The binder covered a largely helical surface of a flavodoxin-like fold domain-containing protein from Flavobacteriales. There, a helix near the target's N-terminus and its C-terminal helix present a patch of aliphatic side chains, bordered by charged residues and loops.

Target sequence: MLHSSTLFIAGNPHADTSAFIHDLQPIIRALDIDWMALSDESSGGNFNVPALQEKLSQPTNIVLHFPLYWYSPPALVKHWLDSILTPGWAFPSTTSRLRGKSLILSITTGAPLDSFQPDGANGATLEALLLPLKRTALYCGMNWGGIVASQWNSSDSENAALSTTTKRHSDDLVARITAQG

Starting design, a 92-residue minibinder: VFSEASTPEEREALYERLRRELLEMVPEGLREVLEDFFDLAAENESAREGGYEFAMQLIRQLNAGRITAEEFRESVRQLRDNALRIQALRRQ

The predicted pose of the binder on its target:
Amino acid sequence: MLHSSTLFIAGNPHADTSAFIHDLQPIIRALDIDWMALSDESSGGNFNVPALQEKLSQPTNIVLHFPLYWYSPPALVKHWLDSILTPGWAFPSTTSRLRGKSLILSITTGAPLDSFQPDGANGATLEALLLPLKRTALYCGMNWGGIVASQWNSSDSENAALSTTTKRHSDDLVARITAQG
Amino acid sequence: VFSEASTPEEREALYERLRRELLEMVPEGLREVLEDFFDLAAENESAREGGYEFAMQLIRQLNAGRITAEEFRESVRQLRDNALRIQALRRQ
Repeated sequence: MLHSSTLFIAGNPHADTSAFIHDLQPIIRALDIDWMALSDESSGGNFNVPALQEKLSQPTNIVLHFPLYWYSPPALVKHWLDSILTPGWAFPSTTSRLRGKSLILSITTGAPLDSFQPDGANGATLEALLLPLKRTALYCGMNWGGIVASQWNSSDSENAALSTTTKRHSDDLVARITAQG
Repeated sequence: VFSEASTPEEREALYERLRRELLEMVPEGLREVLEDFFDLAAENESAREGGYEFAMQLIRQLNAGRITAEEFRESVRQLRDNALRIQALRRQ
């Protein structure tokens, strides 16, 4: 791979009102990482599939961000995946246009991260809960870049790009991205 | 490549004005780290707008008392270091 580039995809249903996204976005843009919000890409409940497939074709790394809703991605993210991962484009893995790209998940949780354990309050690891996304990436010929997760709650929503949570999250994202190459 | 309303000359003049105005909005002790950050931002046009947006947001938080001068300095340094890491990856 001669040149590596990254696309950050905000999968929040309401990205325009997310304090975490508001804090993170300037950092991501300043890192020269391309930015896209799925909520901006839907019109009448539909995606422009060819245009989004073209955007996905350019980067070598894809960071898919979403808040964990009911132990899963939000409906918007699932709808996007169902729309964009078409036969002949995303699979089989040998000819997939996603072949060789890395998928990194960027997750926020309402609950403490340590509660995501088999014997914790949430009863499973984030890795276990998000295994379907890992399997999807692998099926499409992608590499799995892992999960960067942060607990986010409304008390941290002071529009601070410097929140301890956002700073740590961005550093962890950069570490994951640089480890892919 | 850029907004339909702006020429390259107008964009450069805008960045020069913003640089002066933003540096005046921080205590003297923070100006060097911010100048170094703007110098880096000028080397990468595609990240420059985002870099200035970051700086404006960070200064707002500093002046609102939400972060300390040390937190400001560390955040600018962290972003600068991470930008260099991403830049190095692209050169491979």

In the starting model, Phe54 on the binder's third helix lay against target Pro26 and Ile27. From the fourth helix, Leu79 met target Ala30 and Leu31, while Ile86 and Leu89 covered the region around target Val174 and Ile177. Binder Asn44, Ser46, Ala47 and Arg90 gathered around the target's loop residue Asp32. All structures and binding effects described here were predicted by computation, and none was measured.

## Mutant 1: E71N

Binder Glu71, on the fourth helix, had no consistent contact with the target. When it became asparagine, predicted affinity fell sharply, and the starting sequence remained the working design.

The mutant could not be placed reliably on the target, and the contacts do not explain why. Asparagine removes a charge and is a poorer helix former than glutamate, so the cost may have arisen within the binder.

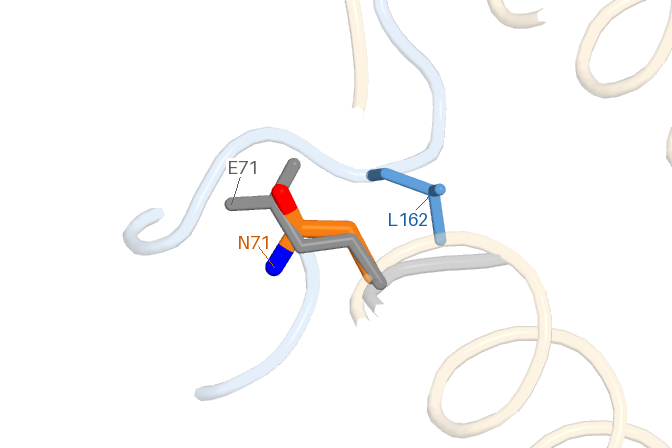
E71N laid onto the earlier pose near target Leu162, with the old side chain in gray, the new one in orange and the target in blue. Only one of the repeated predictions is pictured each time, with dashes for its possible hydrogen bonds; the text follows the consensus of the predictions, so the two can differ.

## Mutant 2: S46A

S46A removed the hydroxyl from a third-helix serine that hydrogen-bonded to target Asp32. Predicted affinity fell a long way, and the serine was kept.

No dependable binding mode emerged. Although alanine suits a helix, its methyl group cannot donate a hydrogen bond, which may matter beside this charged stretch of the target.

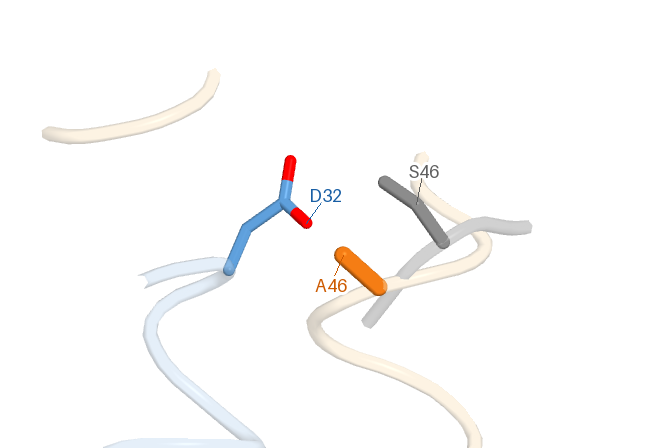
S46A superimposed on the earlier pose, with target Asp32.

## Mutant 3: L79H

Histidine replaced binder Leu79, which reached from the fourth helix to target Ala30 and Leu31. The result was a large fall in predicted affinity, so leucine stayed.

The model left the new contacts uncertain. Neither target side chain can hydrogen-bond to an imidazole, and burying that polar ring was probably a poor exchange for aliphatic packing.

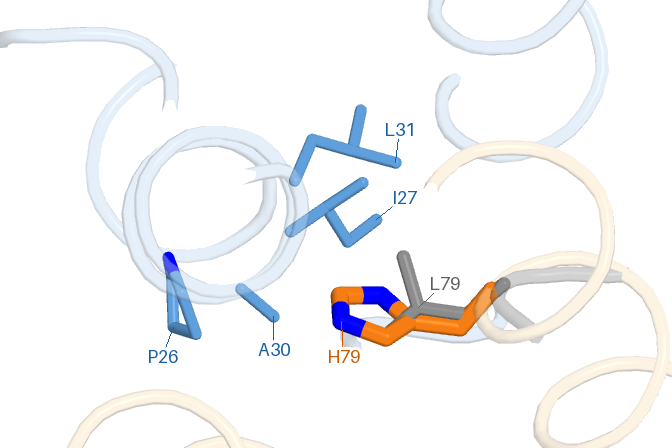
L79H on the earlier pose, beside target Pro26, Ile27, Ala30 and Leu31.

## Mutant 4: N44P

Binder Asn44, in the loop leading into the third helix, rested against target Asp32 and hydrogen-bonded to it. With proline in its place, predicted affinity rose, and this mutant became the working design.

Pro44 still lay against Asp32, without the hydrogen bond. Binder Ser46 also lost its bond to Asp32, and Leu79 lost its packing against target Ala30, while binder Gln57 gained a hydrogen bond to the backbone of target His22. Proline restricts the backbone, so it may have held the loop in a favorable shape and let the binder settle a little differently.

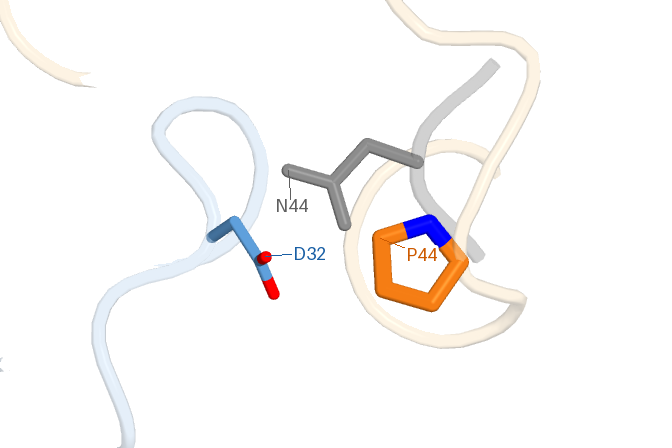
N44P beside target Asp32, with the old binder laid onto the new pose.

## Mutant 5: S46D

In the working design, binder Ser46 now only grazed target Arg29. Predicted affinity fell steeply when it was changed to aspartate, and the mutation was dropped.

There was no trustworthy pose to inspect. Aspartate could in principle pair with Arg29, but it would also bring negative charge near target Asp32 and Asp34. Taken with S46A, this suggested a preference for a small, neutral, polar side chain.

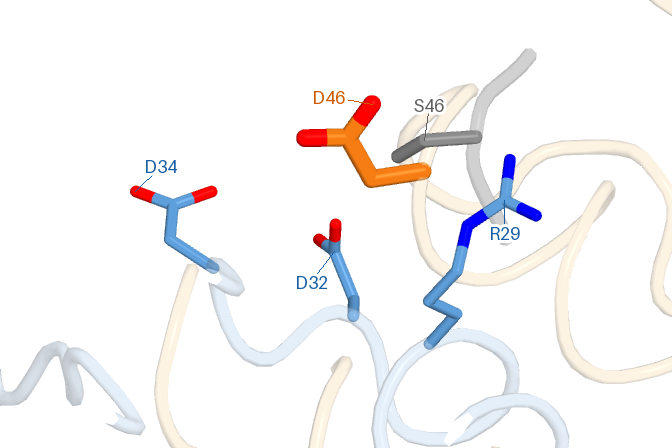
S46D overlaid on the earlier pose, with target Arg29, Asp32 and Asp34.

## Mutant 6: F37Y

F37Y added a hydroxyl to a ring on the binder's second helix that made glancing contact with target Ala30. Predicted affinity fell heavily, and the working design retained Phe37.

The mutant's position on the target was unresolved, and so light a contact hardly accounts for the loss. If the ring is largely enclosed, the hydroxyl may have lacked room or a hydrogen-bonding partner.

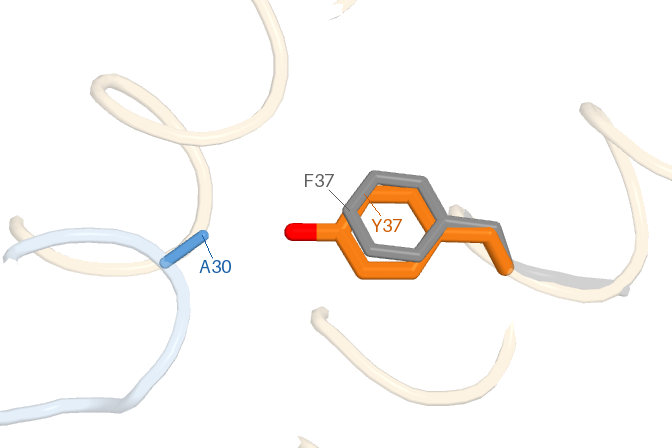
F37Y placed on the earlier pose, near target Ala30.

## Mutant 7: G50Y

Binder Gly50, on the third helix, lay just within reach of target Pro26, Arg29 and Ala30. Substituting tyrosine brought a sharp fall in predicted affinity, so glycine remained.

No convincing complex was obtained. The likely reason is steric: glycine lets helices approach closely, and a bulky ring here could hold the neighboring contacts apart.

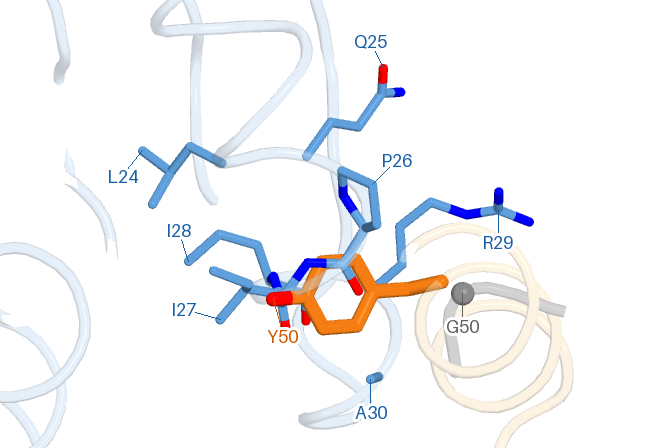
G50Y on the earlier pose, with the target segment from Leu24 to Ala30.

## Mutant 8: Q57F

Phenylalanine replaced binder Gln57, the third-helix residue that hydrogen-bonded to the backbone of target His22. Predicted affinity fell far below that of the working design, which was left unchanged.

The ring's contacts could not be assigned with confidence. Phenylalanine is bulkier than glutamine and has no polar group, perhaps a poor match for exposed backbone and the nearby target Asp23.

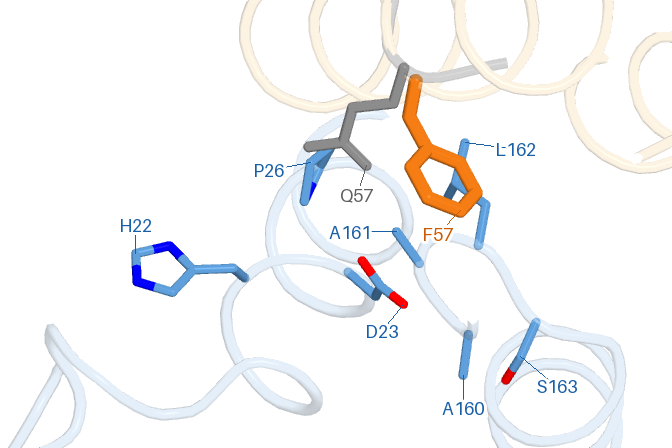
Q57F superimposed on the earlier pose, with target His22, Asp23, Pro26 and Ala160 through Ser163.

## Mutant 9: Q57I

The same glutamine, with its bond to the target His22 backbone, was next changed to isoleucine. Again predicted affinity fell steeply, and Gln57 was retained.

This pose was also uncertain. Since a smaller hydrophobic residue fared badly too, ring size alone seemed an insufficient explanation. The position more likely favored a flexible, polar side chain, though neither mutant isolated the value of the hydrogen bond itself.

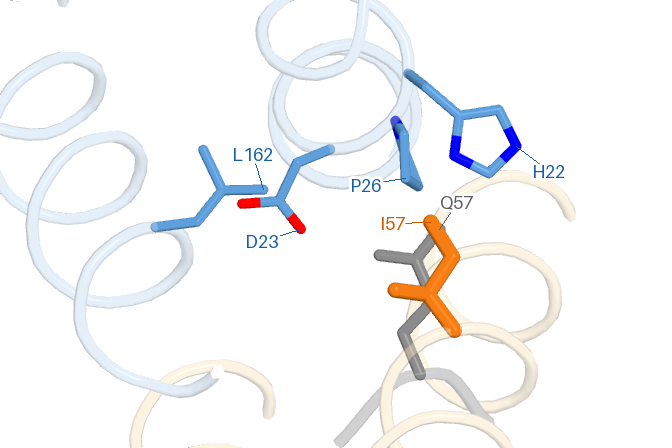
Q57I with target His22, Asp23, Pro26 and Leu162.

## Mutant 10: R90L

Binder Arg90, near the end of the fourth helix, lay against target Asp32, formed a salt bridge with it and hydrogen-bonded to its backbone. On mutation to leucine, predicted affinity fell markedly, and arginine kept its place.

The binder no longer had a well-defined position. Leucine can supply some packing but has neither arginine's charge nor its side-chain hydrogen-bond donors, so the loss probably reflected a missing polar anchor at Asp32.

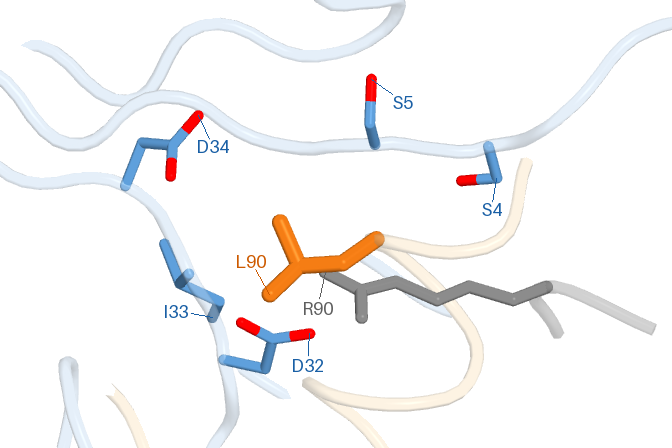
R90L laid onto the earlier pose, with target Ser4, Ser5, Asp32, Ile33 and Asp34.

## Mutant 11: F54H

F54H exchanged one ring for another where the binder's third helix pressed against target Ile27. A large fall in predicted affinity followed, and the mutation was not carried forward.

The model gave no reliable contacts for the histidine. As with L79H, a polar ring facing an aliphatic surface would probably give up water without finding a replacement partner.

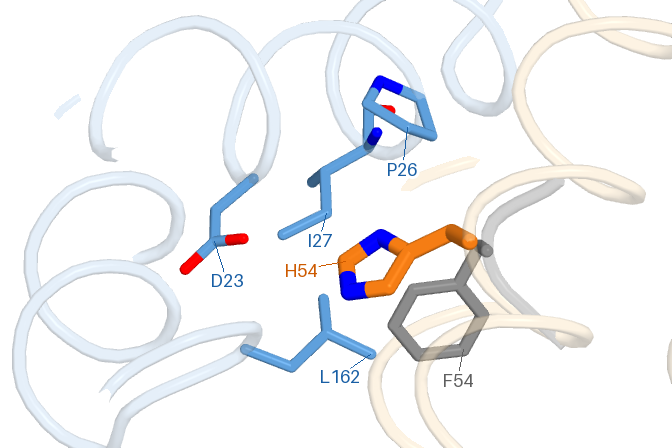
F54H on the earlier pose, with target Asp23, Pro26, Ile27 and Leu162.

## Mutant 12: R66Q

Binder Arg66, in the loop between the third and fourth helices, leaned on target Asn159. Predicted affinity rose with glutamine there, and R66Q joined N44P in the working design.

Gln66 only brushed target Asn159 and Ala160, while farther along the interface binder Arg85 gained a hydrogen bond to target Thr178. A shorter, uncharged side chain may have been easier to accommodate at this edge, allowing the fourth helix to adjust.

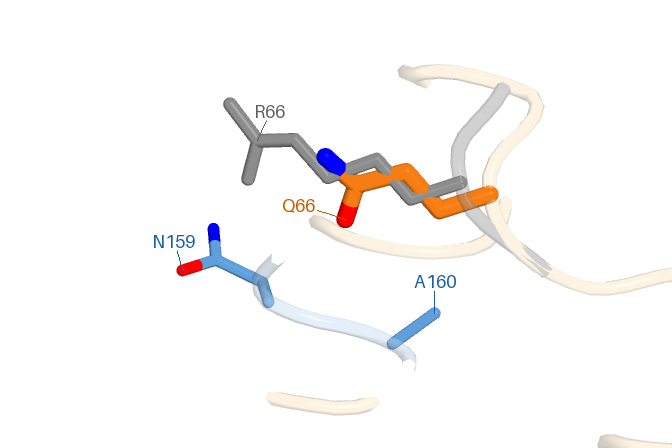
R66Q beside target Asn159 and Ala160.

## Mutant 13: A41V

Valine replaced binder Ala41, a second-helix residue in light contact with target Ala30. Predicted affinity rose, and the working design now carried N44P/R66Q/A41V.

Val41 still only skimmed Ala30, and binder Gln57 lost its hydrogen bond to the target His22 backbone, so the contacts do not explain the gain. The added methyl groups may have improved packing within the binder. The result also suggested that glutamine's advantage at position 57 did not rest solely on that bond.

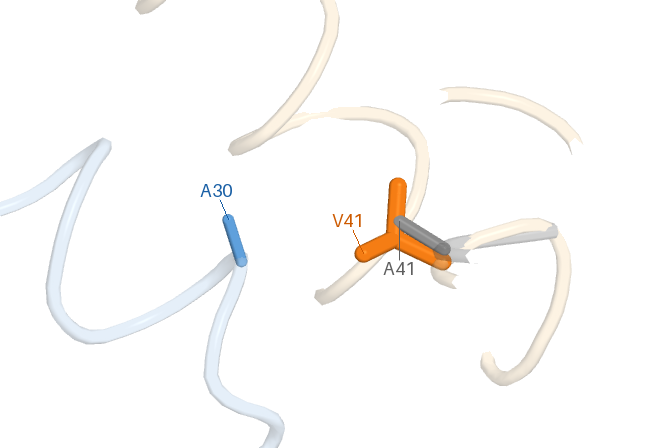
A41V with target Ala30.

## Mutant 14: Y52R

Binder Tyr52 sat on the third helix without any persistent target contact. With arginine there, predicted affinity fell sharply, and tyrosine was kept.

No credible pose was found, and there was no lost target contact to blame. The ring may have supported the binder's own fold in a way that a flexible, charged side chain could not.

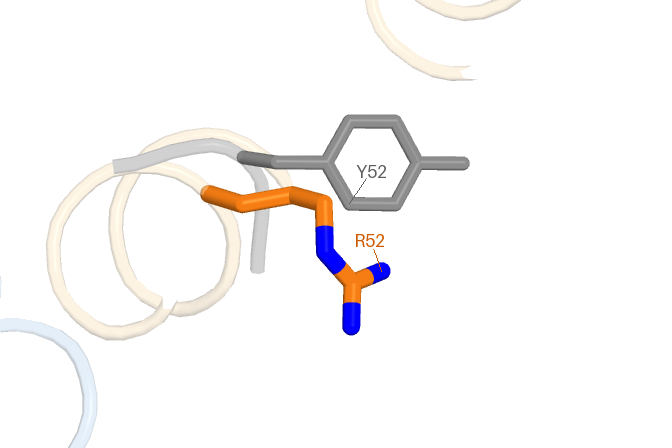
Y52R overlaid on the earlier pose, with no target residue close enough to be drawn.

## Mutant 15: P44E

P44E put glutamate in place of the binder's loop proline, which rested on target Asp32. Predicted affinity fell by a wide margin, leaving the working design as it was.

The glutamate's contacts remained undetermined. It would both release the backbone restraint and put a carboxylate beside Asp32. Either could have contributed, and the loss of restraint would fit proline's earlier advantage over asparagine.

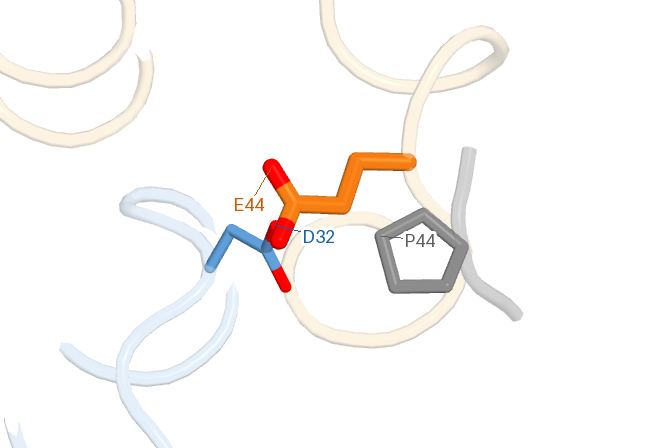
P44E placed on the earlier pose, beside target Asp32.

## The resulting design and what the target favored

The best design was A41V/N44P/R66Q, with a confidently modelled interface and a predicted affinity far above that of the start.

Final sequence: VFSEASTPEEREALYERLRRELLEMVPEGLREVLEDFFDLVAEPESAREGGYEFAMQLIRQLNAGQITAEEFRESVRQLRDNALRIQALRRQ

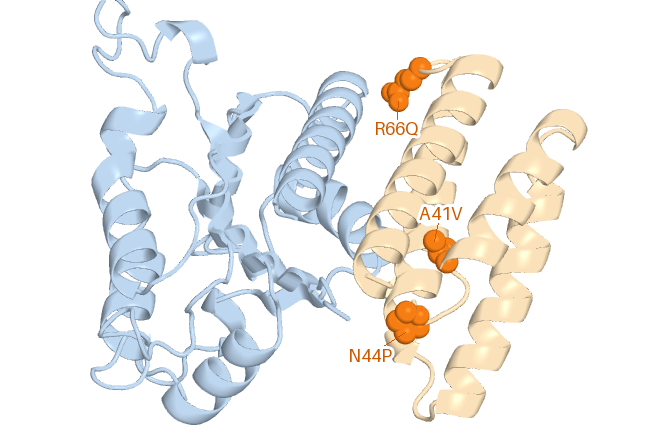
The whole final complex, with the target in pale blue, the binder in pale orange and the side chains changed by A41V/N44P/R66Q as orange spheres.

The predictions favored a nonpolar center carried by the binder's third and fourth helices. In the final model, Phe54 met target Ile27, and Leu79 met Ile27 and Leu31. Binder Ile86 and Leu89 extended this surface over target Val174, Ile177 and Thr178, although neither was tested by mutation.

Around that center, the target's charged residues had complementary partners. Binder Arg90 formed a salt bridge with target Asp32, against which Pro44 and Ala47 also rested. Target Arg29 made a hydrogen bond with binder Ser46 and a salt bridge with Glu49. Binder Gln61, Ser75 and Asn82 hydrogen-bonded to target Ser163, Lys167 and Asp171, respectively.

For a binder on this surface, the predictions thus favored hydrophobic side chains at 54 and 79, arginine at 90, glycine at the close approach at 50, and neutral polar residues at 46 and 57. The gains came at the margins, from proline at 44, glutamine at 66 and valine at 41. The changes they disfavored were histidine against the aliphatic patch, acids at 44 or 46 near target Asp32, a bulky ring at 50 and hydrophobic residues at 57 or 90. They also favored keeping binder Phe37, Tyr52 and Glu71, where the substitutions tried were costly despite little or no contact with the target.